Biochemist: A proline in a loop of the target lies right against the nanobody. What are the two proteins?

Structural biologist: The target is a YugN family protein from Sporosarcina, possibly just one domain. The structures and outcomes here are all computed predictions about the interface, not measurements.

Biochemist: Then these are the sequences, numbered sequentially along each chain.

Target: MDFINTGLEDISVTFPIAKEVAAKYDLVLAGQWDYERVTFDKKYTVAEGIYYLRVYAITPGGDIGSNDAVLEFITPQLGKHYYPHGVEYGEDEFYPPFVVNDCKKTIAAFVKDLQAVNLK

Starting nanobody: QVQLQESGGGLVQPGGSLRLSCAASGSISSIHFNGWYRQPPGKQREWVATINRRGRTYYADSVKGRFAISRDNAKNTVYLQMNDLKPEDTAVYYCNAIEHADISWGQGTQVTVSS

Structure prediction before any mutation:
Amino acid sequence: MDFINTGLEDISVTFPIAKEVAAKYDLVLAGQWDYERVTFDKKYTVAEGIYYLRVYAITPGGDIGSNDAVLEFITPQLGKHYYPHGVEYGEDEFYPPFVVNDCKKTIAAFVKDLQAVNLK
Amino acid sequence: QVQLQESGGGLVQPGGSLRLSCAASGSISSIHFNGWYRQPPGKQREWVATINRRGRTYYADSVKGRFAISRDNAKNTVYLQMNDLKPEDTAVYYCNAIEHADISWGQGTQVTVSS
């Protein structure tokens, strides 16, 4: 499930700042897919299974390892983990309402903190 | 995954212009970022330009003011307008598309700038 109209796509901040603020909301660095891309994950282990809130970002022409890398955000997703096949994000998937509500609060708080330091 | 195909490459004299096209197999309206990269002969692939789905553009310093990236959602196509071409712009040019964690690459088109 995608979270649209969050204000996150209007945010531009450096990678060290984004990582620091993300950690306040349990959004931890999941991996770098290459020099230009990063993902922050919040894991939910609940009775219905394992879910991930994923916040994606890129640094156009930059290097994530640089202290001055500027991130541009992508629409975040909530997905259900299916071992061993991976994470499913489909609209027909069951998402526990309390997980969805916590994702919305997490994203809103993350965006609010980032707006105070927004480079845009 | 969207499939991408570049076109519009060729041989051009210094100071000339070319427009590269990147045709997508489906709608690009959901694609978060589209980019152009190039690989000069014997060198590593380097970033050229990026456009987000809201139309914000980013350029490498070496091409700023000479190149313009654009998107046409109705035609599912991304463009790179290249003006004032120089011999150092000679490369294979690749387009890409980024949608969440997924990245798709085109096959590339050759641009040669030579007198």

Each round alters the parent, the best design so far. What does F33Y in CDR1 do?

Structural biologist: Predicted binding is about unchanged. The binder's Phe33 rests on the target's Ile58, Glu72 and Ile74. Tyrosine keeps the isoleucines, reaches Pro60 and hydrogen-bonds to Glu72, for no net benefit. Phenylalanine stays.

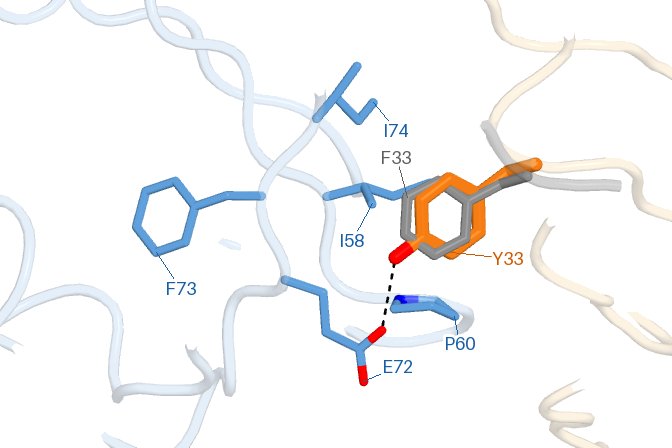
F33Y near the target's Ile58, Pro60, Glu72 and Ile74, with the old side chain gray, the new one orange and target residues blue. Throughout, dashed lines are the polar contacts of just the one model drawn; some don't hold up in repeat predictions, and the text doesn't count them.

Biochemist: And F33R, with Y58F in CDR2?

Structural biologist: The pair is predicted to bind worse. The model cannot place this variant reliably, so its contacts are unknown. A charge may suit the target's isoleucines poorly, but the binder's Tyr58 also gives up the hydroxyl that bonds to the target's Glu72.

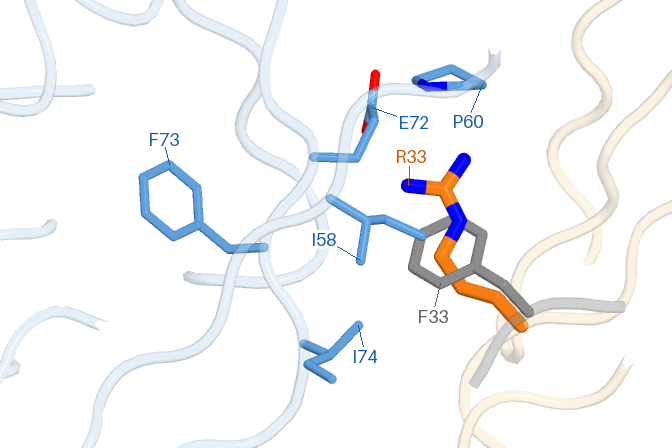
F33R with the target's Ile58, Pro60, Glu72 and Ile74.

Biochemist: What about I103L in CDR3?

Structural biologist: It comes out far ahead in the prediction and becomes the parent. Both isomers lie against the target's Arg37, and the binder's His100 loses touch with the target's Ile74, which hardly explains the gain. Perhaps leucine, branching farther from the backbone, fits the arginine better.

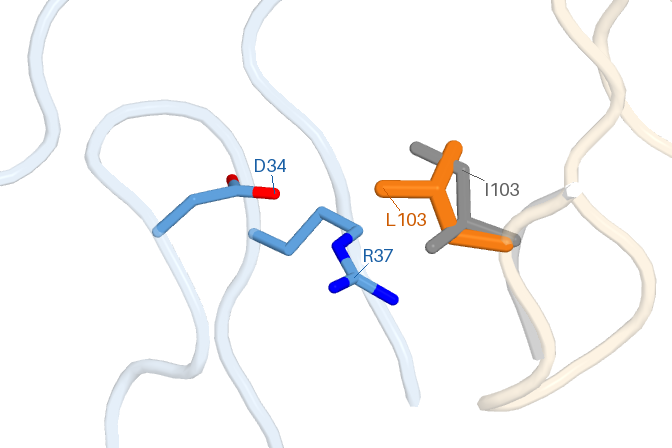
I103L beside the target's Asp34 and Arg37.

Biochemist: Nearby in CDR3, H100F?

Structural biologist: This is a better predicted binder, and it is kept. Histidine hydrogen-bonds to the target's Asp2 and Gln77 and leans on Tyr56 and Gln77. Phenylalanine gives up those bonds but packs against all of these residues and Thr75, suggesting that this patch prefers broad contact with a ring.

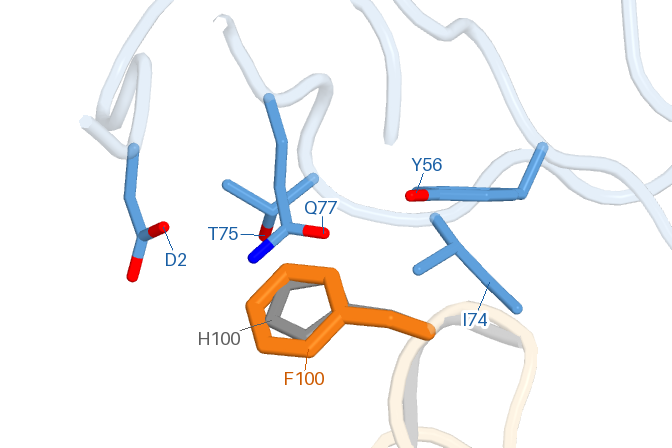
H100F among the target's Asp2, Tyr56, Thr75 and Gln77.

Biochemist: How does its neighbor respond to E99Q?

Structural biologist: The calculation shows no real preference. Neither side chain makes lasting contact with the target, so the charge probably matters little. Glutamate remains.

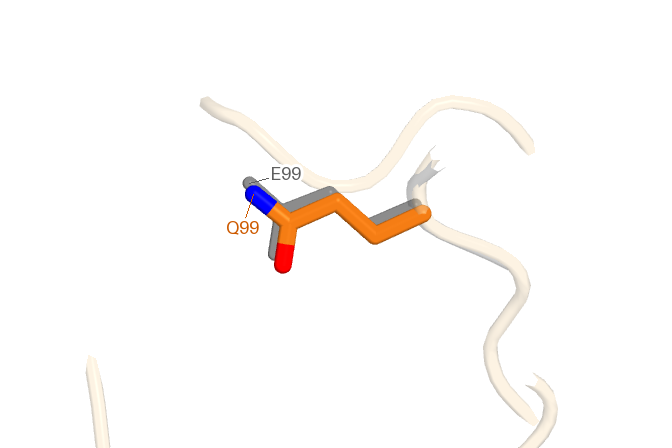
E99Q, with no target residue close enough to draw.

Biochemist: And L103I, restoring the starting residue?

Structural biologist: It is predicted to destabilize the complex greatly. The target's Arg37 is still the partner, so the advantage of leucine seems to lie in its shape, and it persists alongside the binder's Phe100.

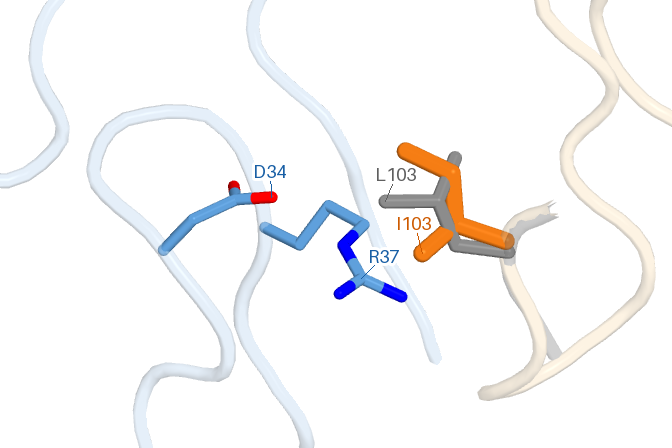
L103I beside the target's Asp34 and Arg37.

Biochemist: In CDR2, what comes of R56F with Y58S?

Structural biologist: They come out behind in the prediction. Phenylalanine removes a positive charge near the target's Lys120 and lies against that lysine and Asp10. Serine, though, only grazes the target's Glu72, where tyrosine covers Pro60 and Glu72 and makes a hydrogen bond. The missing ring is a plausible cause, but neither replacement is tested alone.

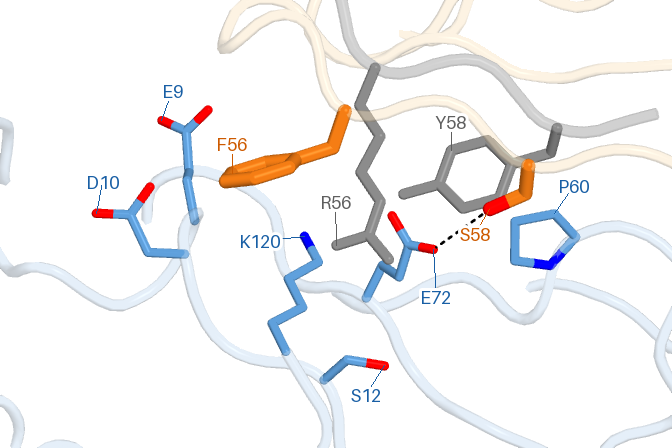
R56F and Y58S near the target's Asp10, Pro60, Glu72 and Lys120.

Biochemist: T50N with R53K, in the same loop?

Structural biologist: Predicted binding holds about level, so the parent stands. Asparagine sits on the target's Pro60 as threonine does. Lysine loses the arginine's salt bridge to the target's Glu9 and hydrogen bond to Thr75. Either those are dispensable or asparagine compensates.

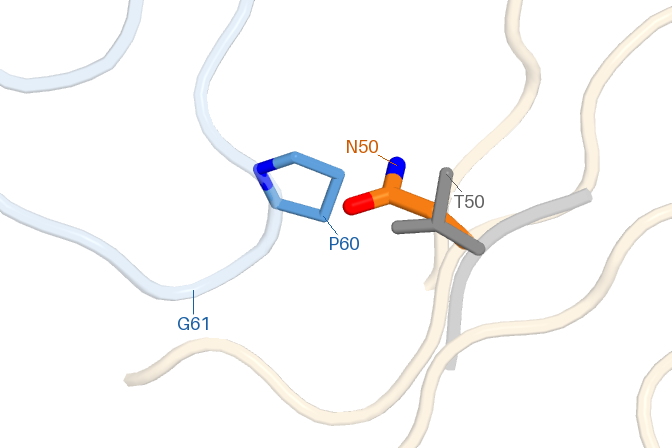
T50N next to the target's Pro60 and Gly61.

Biochemist: And T50V by itself?

Structural biologist: That is a much poorer predicted binder. Valine still meets the target's Pro60, so the contacts offer no explanation. It is nearly threonine's shape with a methyl for the hydroxyl, which suggests that polarity matters here, consistent with asparagine's result.

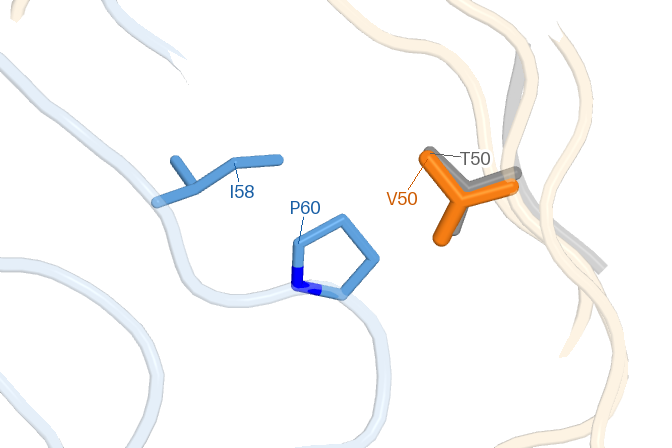
T50V next to the target's Ile58 and Pro60.

Biochemist: What does L103F do in CDR3?

Structural biologist: The calculation strongly disfavors it. The ring contacts the target's Arg37, but the binder's Ile98 loses that arginine, and its Phe100 trades the target's Asp2 for Ile74. The extra bulk may disturb the loop.

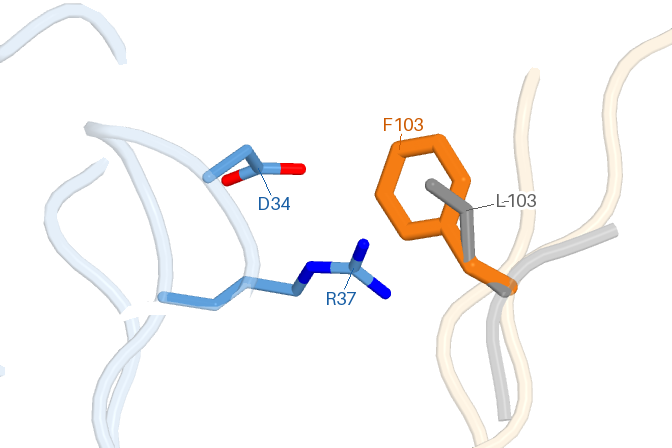
L103F beside the target's Asp34 and Arg37.

Biochemist: What about reversing a CDR2 charge with R56D?

Structural biologist: It ends up roughly even with the parent in the prediction. Aspartate turns a like-charge encounter with the target's Lys120 into a salt bridge, but a charge pair that is probably exposed to water may be worth little. Arginine stays.

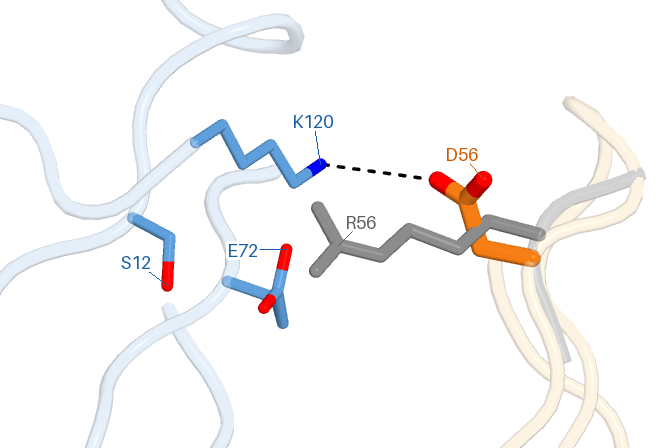
R56D near the target's Ser12, Glu72 and Lys120.

Biochemist: And R54K together with Y58W?

Structural biologist: The pair is predicted to bind better, and both are carried forward. Lysine preserves the salt bridge to the target's Asp10. Tryptophan covers the target's Pro60 and Glu72 without tyrosine's hydrogen bond, while the binder's Arg56 gains a salt bridge to that glutamate and a hydrogen bond to Ser12. The larger ring may help, but the credit cannot be divided.

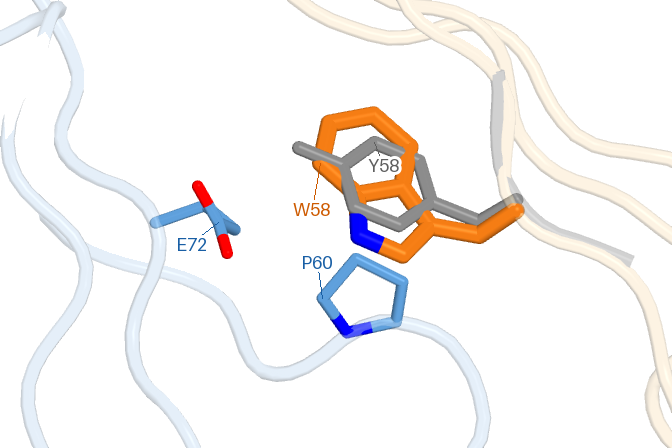
Y58W with the target's Pro60 and Glu72.

Biochemist: How does D102S in CDR3 fare?

Structural biologist: It makes little predicted difference and is not kept. Aspartate and serine alike only brush the target's Arg37, so there seems little to lose.

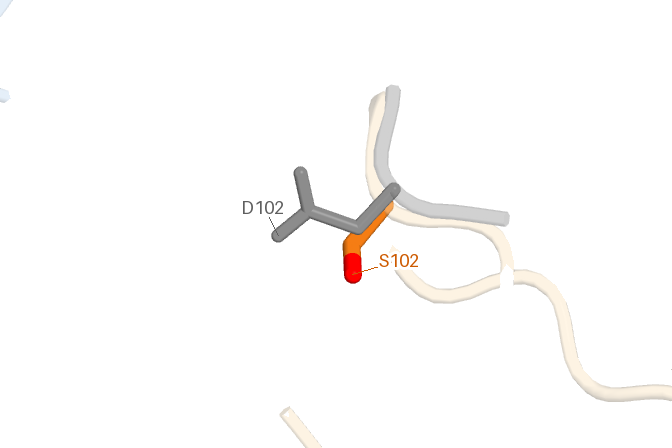
D102S, with no target residue near enough to show.

Biochemist: R56G in CDR2 with F100P in CDR3?

Structural biologist: The variant is predicted to bind much worse. Glycine forfeits the arginine's contacts with the target's Ser12, Glu72 and Lys120. Proline keeps the target's Tyr56 and Gln77 and adds Ile74, but loses Asp2 and Thr75. The binder's Ile98 and Ala101 also let go of the target's Arg37, perhaps because proline reshapes CDR3. Either replacement could be responsible.

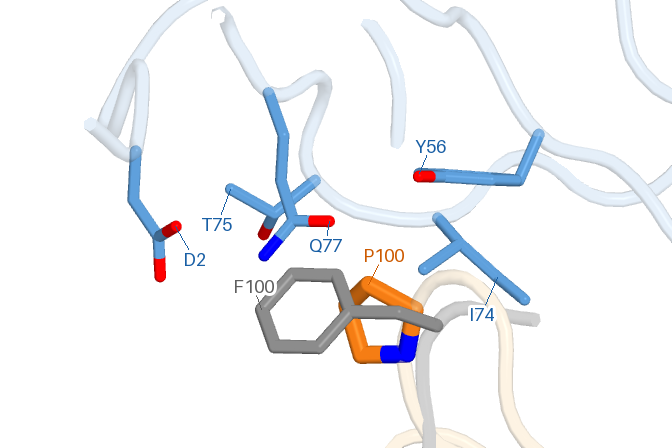
F100P among the target's Asp2, Tyr56, Ile74, Thr75 and Gln77.

Biochemist: What happens with T50R in CDR2?

Structural biologist: It falls far behind in the prediction. Beyond threonine's contact with the target's Pro60, arginine adds a salt bridge to Glu36, packing on Ile58 and a hydrogen bond to the proline's backbone. Crowding or partly burying a long, charged side chain may cost more than these repay.

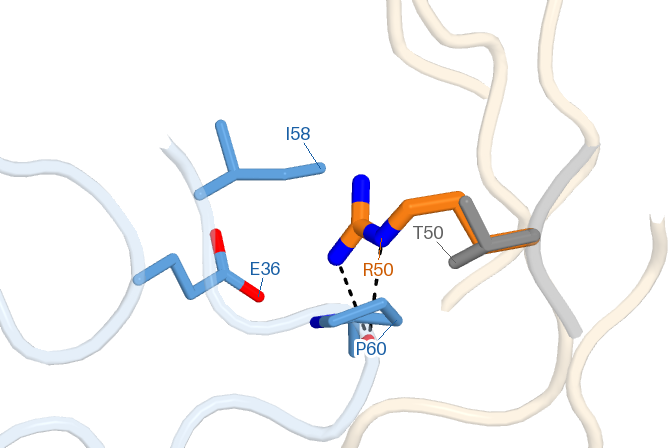
T50R with the target's Glu36, Ile58 and Pro60.

Biochemist: And A101T in CDR3?

Structural biologist: The complex is predicted to be far less stable. Threonine keeps alanine's backbone hydrogen bond to the target's Arg37 and its contact with Tyr56, and also reaches the target's Trp33. The contacts don't account for the loss, though a branched side chain may fit this spot badly.

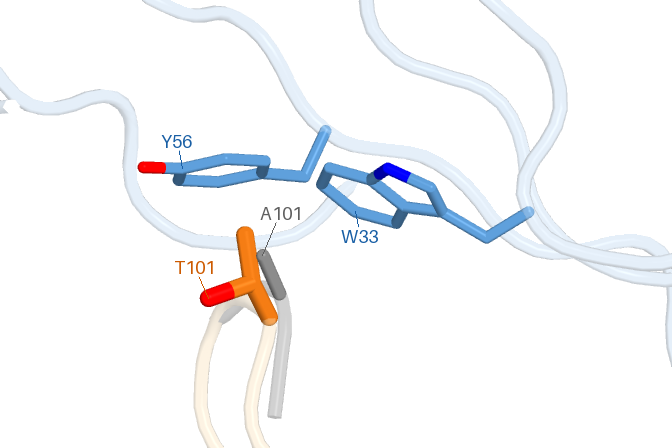
A101T by the target's Trp33 and Tyr56.

Biochemist: What of H32K in CDR1 with R56D in CDR2?

Structural biologist: They are heavily disfavored by the calculation, which finds no dependable binding arrangement. In the parent, His32 rests on the target's Ile74 and hydrogen-bonds to Thr75. Losing histidine may be the problem, since R56D alone was neutral, but that was before the binder's Arg56 gained its bonds to the target's Ser12 and Glu72.

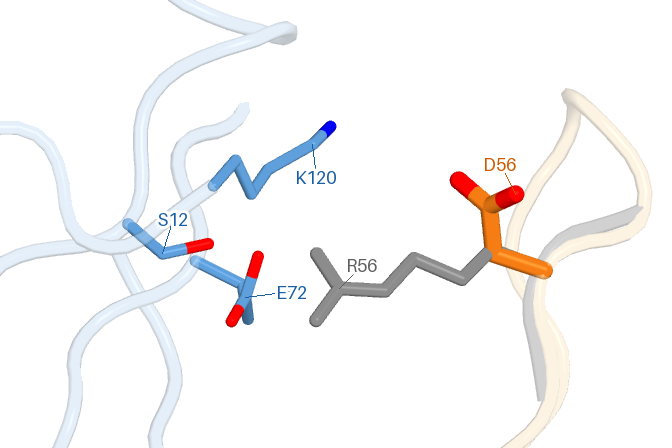
R56D near the target's Ser12, Glu72 and Lys120, with the variant laid onto the earlier design's pose.

Biochemist: Which design is best overall?

Structural biologist: The one carrying R54K, Y58W, H100F and I103L. It is predicted to bind far better than the start, with a confidently modelled interface.

Final nanobody: QVQLQESGGGLVQPGGSLRLSCAASGSISSIHFNGWYRQPPGKQREWVATINRKGRTWYADSVKGRFAISRDNAKNTVYLQMNDLKPEDTAVYYCNAIEFADLSWGQGTQVTVSS

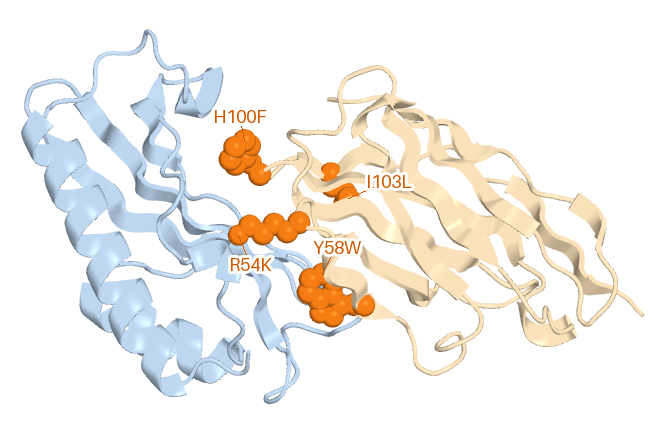
The final complex, with the target pale blue, the binder pale orange and side chains that differ from the start as orange spheres.

Biochemist: So what does this target want from a binder?

Structural biologist: In CDR3, the predictions favor Leu103 against the target's Arg37, with Phe100 and a small Ala101 by the target's Tyr56. Around the target's Pro60, they favor a small polar residue at binder position 50 and an aromatic at 58, with tryptophan in the best design. Binder position 33 takes phenylalanine or tyrosine over the target's Ile58 and Ile74.

The binder's His32, framework Tyr37 and Trp47, and Ile98 also carry the modelled interface, though none is tested alone. Its Arg53, Lys54 and Arg56 pair with the target's Glu9, Asp10 and Glu72, but positions 53 and 56 show some tolerance, as do 99 and 102.

The predictions argue against isoleucine or phenylalanine at binder position 103, valine or arginine at 50, and threonine at 101. At these positions, fit appears to count for more than added contacts.